Target, a spore coat protein from Bacillota: MLTQKELLHLEDFLGGEQSCVKTMNHLASTVQDNQCKQLFQQFAQKSQQHFQTVSKYLNNGQKLQ

Starting design, an 86-residue helical minibinder: LEELLRALTNIYRDARDVRKEADKSNLSDSLRRSFKDFVRRQQSLVKKAYLAVKTDVLMELGYTGIDEDAVLEDVDRLMEAVDNEN

Computed backbone of the complex, before any changes:
Amino acid sequence: MLTQKELLHLEDFLGGEQSCVKTMNHLASTVQDNQCKQLFQQFAQKSQQHFQTVSKYLNNGQKLQ
Amino acid sequence: LEELLRALTNIYRDARDVRKEADKSNLSDSLRRSFKDFVRRQQSLVKKAYLAVKTDVLMELGYTGIDEDAVLEDVDRLMEAVDNEN
Repeated sequence: MLTQKELLHLEDFLGGEQSCVKTMNHLASTVQDNQCKQLFQQFAQKSQQHFQTVSKYLNNGQKLQ
Repeated sequence: LEELLRALTNIYRDARDVRKEADKSNLSDSLRRSFKDFVRRQQSLVKKAYLAVKTDVLMELGYTGIDEDAVLEDVDRLMEAVDNEN
């Protein structure tokens, strides 16, 4: 069972991951160098994955019903 | 909860790896620094989440009188060790 303190910090983390996805996708669209585009896109993809992983835990998507 | 702690450590490590890739990139010095600072801010959010979950795990294991500042120092050392992995 998550405490209210844990929930607040996990929700802050999830908000940060969503902001990261938006920021990295924007940076990737503005830079011209392909290696830099790939770096920003890679981090955006990882942030989306991290969001999904933690979000499933909060929604009892694992085993916490 | 231990699966969540492991996931958070891996998320922290993924961010550190991205910072290392930035050092290999063709980014300008200014943009590289800004990007790395942004990634460090995301790592700070991961660390705060880790601390909250870790404190709850310690209470479930029966520890009493948990000093949050002491747990924070232990978490800081763990995350610093992750940052410094080769």

The site is mostly helical. It runs from the target's N-terminus and acidic E6, through a middle region around F13, E17 and H50, to a hydrophobic patch formed by M24, C36, L39, F40 and F43. Every structure here, and every gain, loss or tie, is computed rather than measured. Each mutant is made from the baseline, the best binder so far, and compared with it.

What does L8F do in the binder's first helix?

Prediction: Modelled affinity stays about the same. Leucine only grazes target V54, while phenylalanine rests against target L10, F13 and V54. Binder D14 meanwhile loses touch with target K46. The added hydrophobic contact brings no net benefit, and L8 stays.

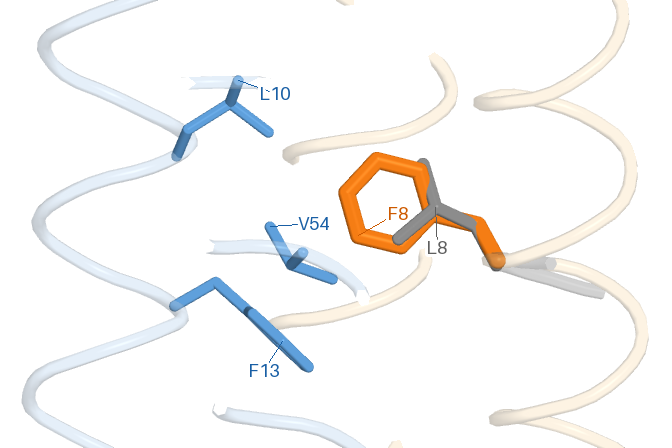
L8F with target L10, F13 and V54, showing the old side chain in gray, the new one in orange and target residues in blue. Only one of the repeated predictions is pictured each time, with dashes for its possible hydrogen bonds; the description keeps to bonds found in a majority of the models.

How does D56H, in the second helix, fare?

Prediction: It is expected to strengthen binding. Aspartate holds a negative charge close to target E6. Histidine instead hydrogen-bonds to that glutamate and to the backbone of target M1, and also contacts target L2. Trading repulsion for hydrogen bonds probably explains the gain. D56H joins the baseline.

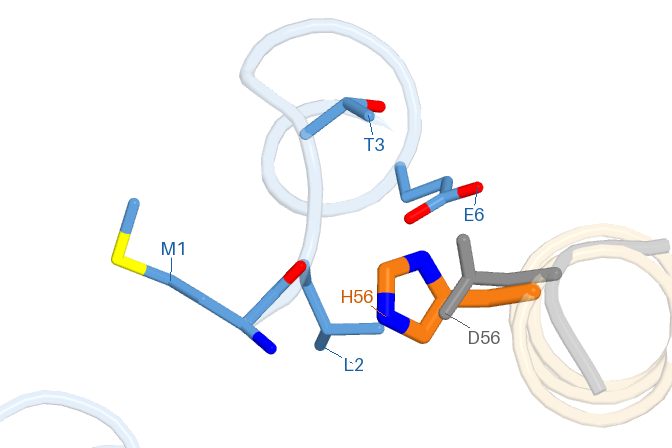
D56H with target M1, L2, T3 and E6.

What about S25T and L27M, in the loop between those helices?

Prediction: Computed affinity rises, and both are kept. Serine only brushes target C36 and L39, whereas threonine, with its extra methyl, settles against them and target Q35. Methionine keeps leucine's contacts with target C36 and F40. The loop seems to fit more snugly, though neither mutation can be credited alone.

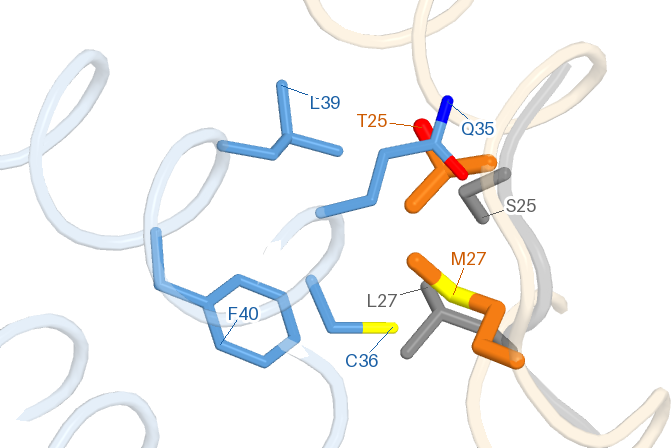
L27M and S25T with target Q35, C36, L39 and F40.

What if T25K in the loop is paired with L31E in the second helix?

Prediction: The mutant comes out about level, so the baseline stands. Lysine retains threonine's contacts with target Q35 and L39 but not C36, and glutamate gives up leucine's contact with target F40. The contacts do not explain why these losses cost so little.

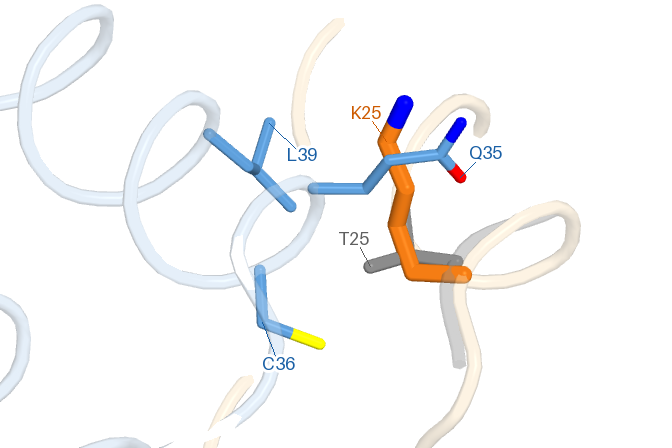
T25K with target Q35, C36 and L39.

What follows from M59R in the second helix?

Prediction: Modelled affinity rises. Methionine has no lasting target contact, but arginine forms a salt bridge with target E6 and a hydrogen bond to the backbone of target M1. Binder H56 lets go of that glutamate, so arginine appears to take over as a charged partner for it. M59R is carried forward.

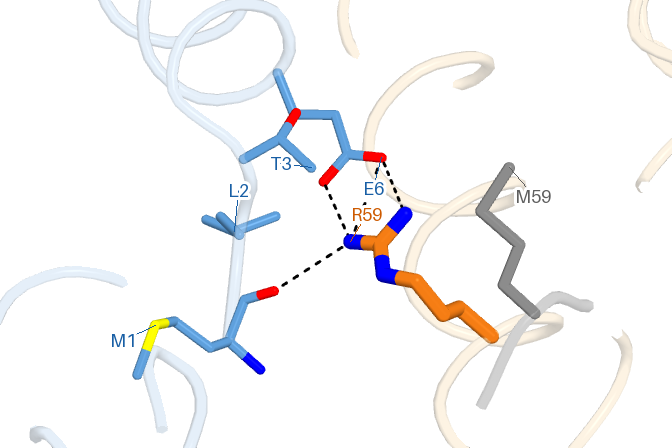
M59R with target M1, L2, T3 and E6.

How do F35L and L45K, both in the second helix, compare?

Prediction: Expected binding is essentially unchanged, and neither is kept. The smaller leucine at 35 holds target M24 and F40 but loses L39 and F43. At 45, lysine turns a glancing contact into a salt bridge with target D12. The effects may cancel, or both may be small.

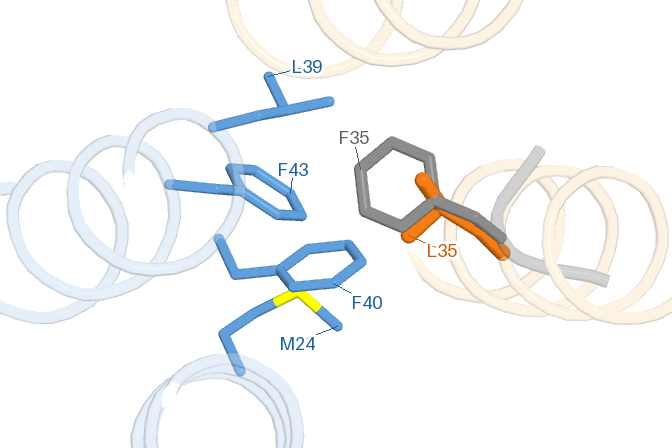
F35L with target M24, L39, F40 and F43.

What happens with A7F in the first helix and N26Q in the loop?

Prediction: Computed affinity holds steady, as does the baseline. Phenylalanine lies against target H50, T53 and V54, where alanine hardly reaches the surface. Glutamine, longer than asparagine, loses the hydrogen bonds to target D33 and Q35. New packing may be offset by a looser loop.

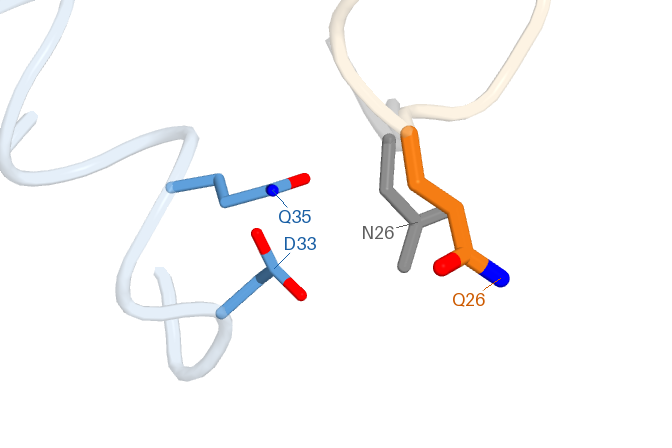
N26Q with target D33 and Q35.

What is the effect of L31F in the second helix?

Prediction: It roughly ties with the baseline and is not adopted. The ring keeps leucine's contact with target F40 and adds target L27, but binder F35 parts from target F43, and hydrogen bonds to target Q35 and G16 disappear. Extra bulk seems merely to redistribute contacts.

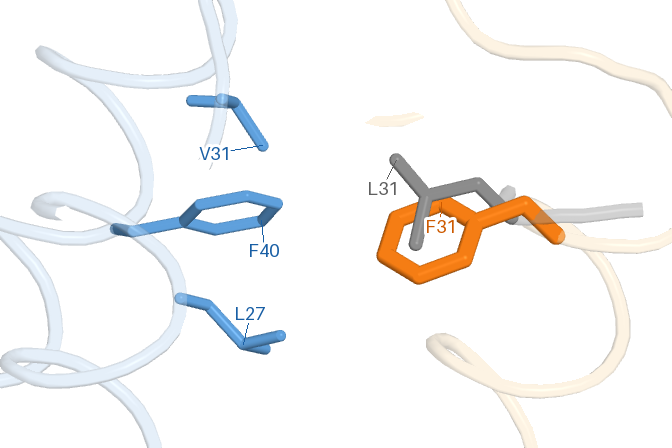
L31F with target L27, V31 and F40.

What comes of A15T in the first helix with H56R in the second?

Prediction: Modelled affinity falls sharply, and both are dropped. Threonine, like alanine, only skims target F43. Arginine preserves the hydrogen bond to target M1 and adds a salt bridge with target E6. Contacts with target H9, D33 and Q35 are lost elsewhere, but nothing clearly accounts for so large a fall.

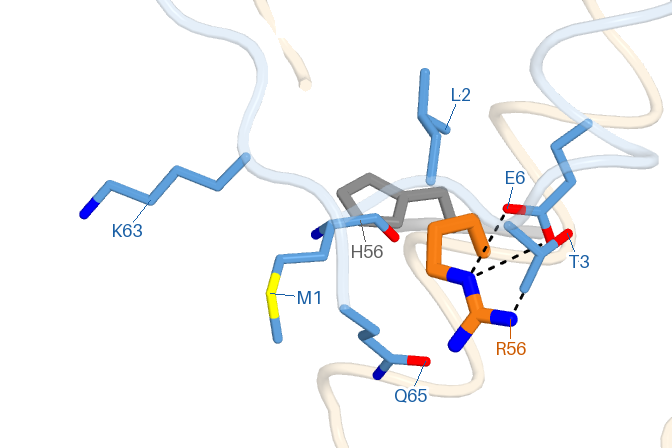
H56R with target M1, L2, T3, E6, K63 and Q65.

And M27F in the loop, with V39W in the second helix?

Prediction: The pair is expected to weaken binding greatly and is set aside. Phenylalanine keeps target C36 but exchanges F40 for L39. Tryptophan loses valine's contact with target F43 and finds no stable replacement. One or both rings may be too bulky to seat against this patch.

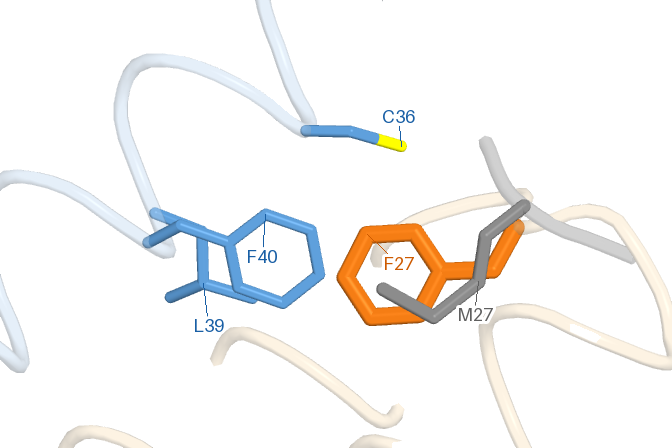
M27F with target C36, L39 and F40.

Where do F35V and V46T, in the second helix, leave the design?

Prediction: It comes out ahead and becomes the baseline. Of phenylalanine's partners, target M24, L39, F40 and F43, valine retains only F40. Threonine at 46 meets target F13 as valine does, and binder L8 now reaches that ring too. The contacts, mostly losses, do not explain the improvement.

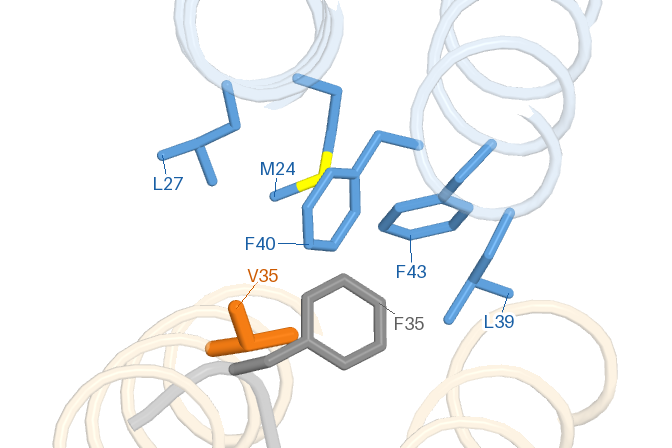
F35V with target M24, L27, L39, F40 and F43.

What does K24I do at the end of the first helix?

Prediction: Expected affinity hardly moves, so K24 remains. Lysine makes only marginal contact with target Q35, and isoleucine makes none that persists. The side chain probably lies too far toward the rim to matter.

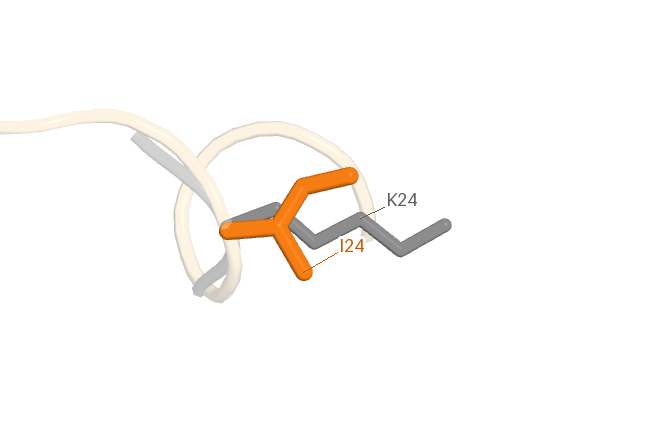
K24I, with no target residue near enough to draw.

How does the second helix respond to F38Y and A52G?

Prediction: Computed affinity falls, and the baseline is retained. Tyrosine keeps phenylalanine's contacts with target C20, T23 and M24 and adds a hydrogen bond to the C20 backbone. Glycine nearly loses alanine's contact with target E6, while binder R59 and E60 lose hydrogen bonds to target M1. Glycine may loosen the helix, though its effect is not isolated.

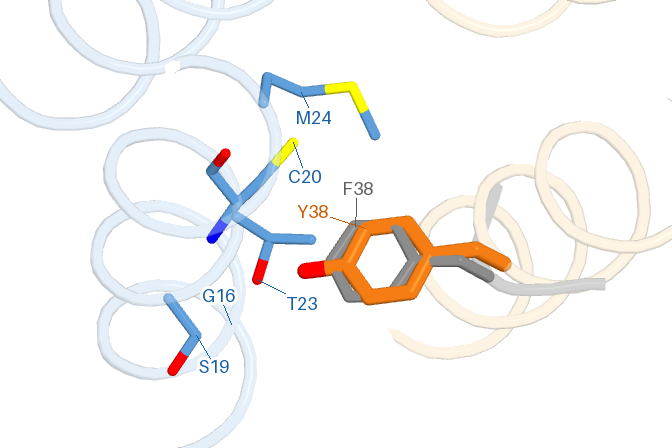
F38Y with target G16, S19, C20, T23 and M24.

What if the first helix carries I11Q and A15M?

Prediction: The mutant comes out far behind and is discarded. Glutamine keeps isoleucine's contacts with target F13 and H50 and hydrogen-bonds to target E17. Methionine reaches target F43 more fully than alanine, but binder D14 no longer rests against target H50. Burying a polar amide, or crowding at 15, could outweigh the new contacts.

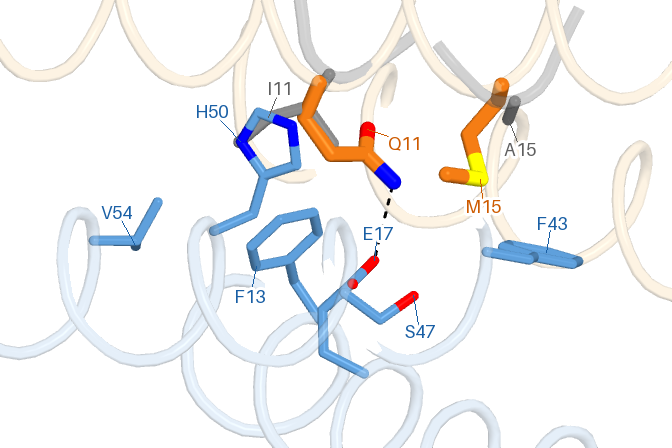
I11Q and A15M with target F13, E17, F43, S47, H50 and V54.

What results from F38M and K48Y in the second helix?

Prediction: Together they are expected to boost binding, and both enter the baseline. Methionine keeps target T23 and M24 but releases C20. Tyrosine, like lysine, lies against target H9. Elsewhere, binder L4 gains target L64, binder V39 meets target F43, and binder Q42 shifts a hydrogen bond from target G16 to E17. A flexible chain at 38 or a ring beside histidine may improve the fit.

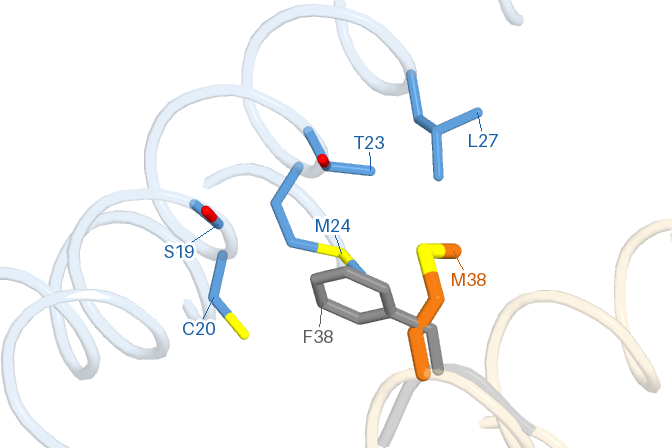
F38M with target S19, C20, T23, M24 and L27.

How about A15K in the first helix with L45F in the second?

Prediction: The pair is expected to diminish binding, so neither is kept. Unlike alanine, lysine forms a salt bridge with target E17 and a hydrogen bond to target H50. Phenylalanine extends leucine's contact with target D12 to F13 and G16. However, binder L4, L8 and D14 lose their packing against target L64, F13 and K46, respectively, suggesting that added bulk displaces the first helix.

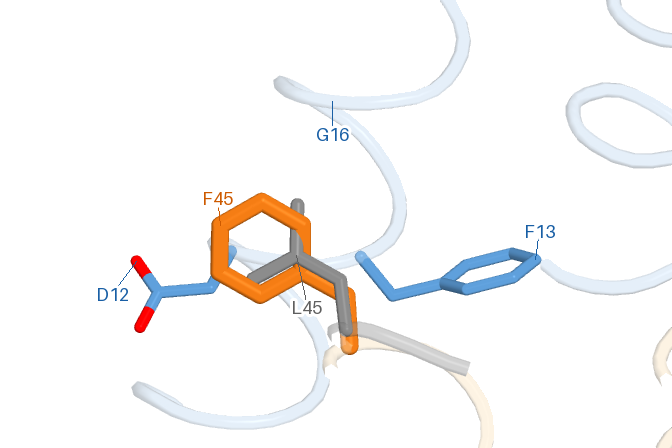
L45F with target D12, F13 and G16.

Which design leads overall?

The one combining S25T, L27M, F35V, F38M, V46T, K48Y, D56H and M59R comes out far ahead of the start in the prediction, with a confidently modelled interface.

Its sequence: LEELLRALTNIYRDARDVRKEADKTNMSDSLRRSVKDMVRRQQSLTKYAYLAVKTHVLRELGYTGIDEDAVLEDVDRLMEAVDNEN

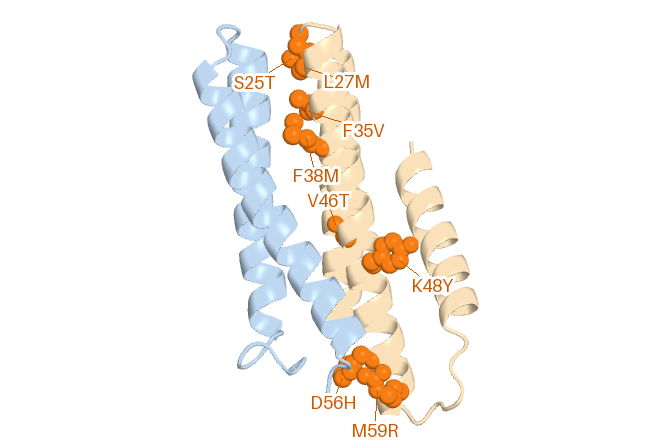
The final complex, with the target pale blue, the binder pale orange and side chains that differ from the start as orange spheres.

What does this target want from a binder?

The clearest evidence, from single mutations, concerns the target's N-terminus. There the predictions favor histidine over aspartate at binder position 56, and arginine at 59 to engage target E6 and the M1 backbone.

Elsewhere they favor mostly nonpolar side chains of moderate size. Binder L8, I11, T46 and A49 surround target F13, while binder V18, T25, M27, L31, V35, M38 and V39 cover the hydrophobic patch. Binder Y48 meets target H9, and polar links join binder D14 to target K46 and H50, and binder Q42 to target E17. The gains in these regions come from paired mutations, so individual credit is uncertain.

The predictions also favor keeping binder A15 small, since every mutant that enlarges it falls behind, although always alongside another mutation. With the same caveat, they argue against glutamine at 11, large rings at 27 and 39, and glycine at 52. An extra contact or salt bridge does not by itself ensure higher predicted affinity.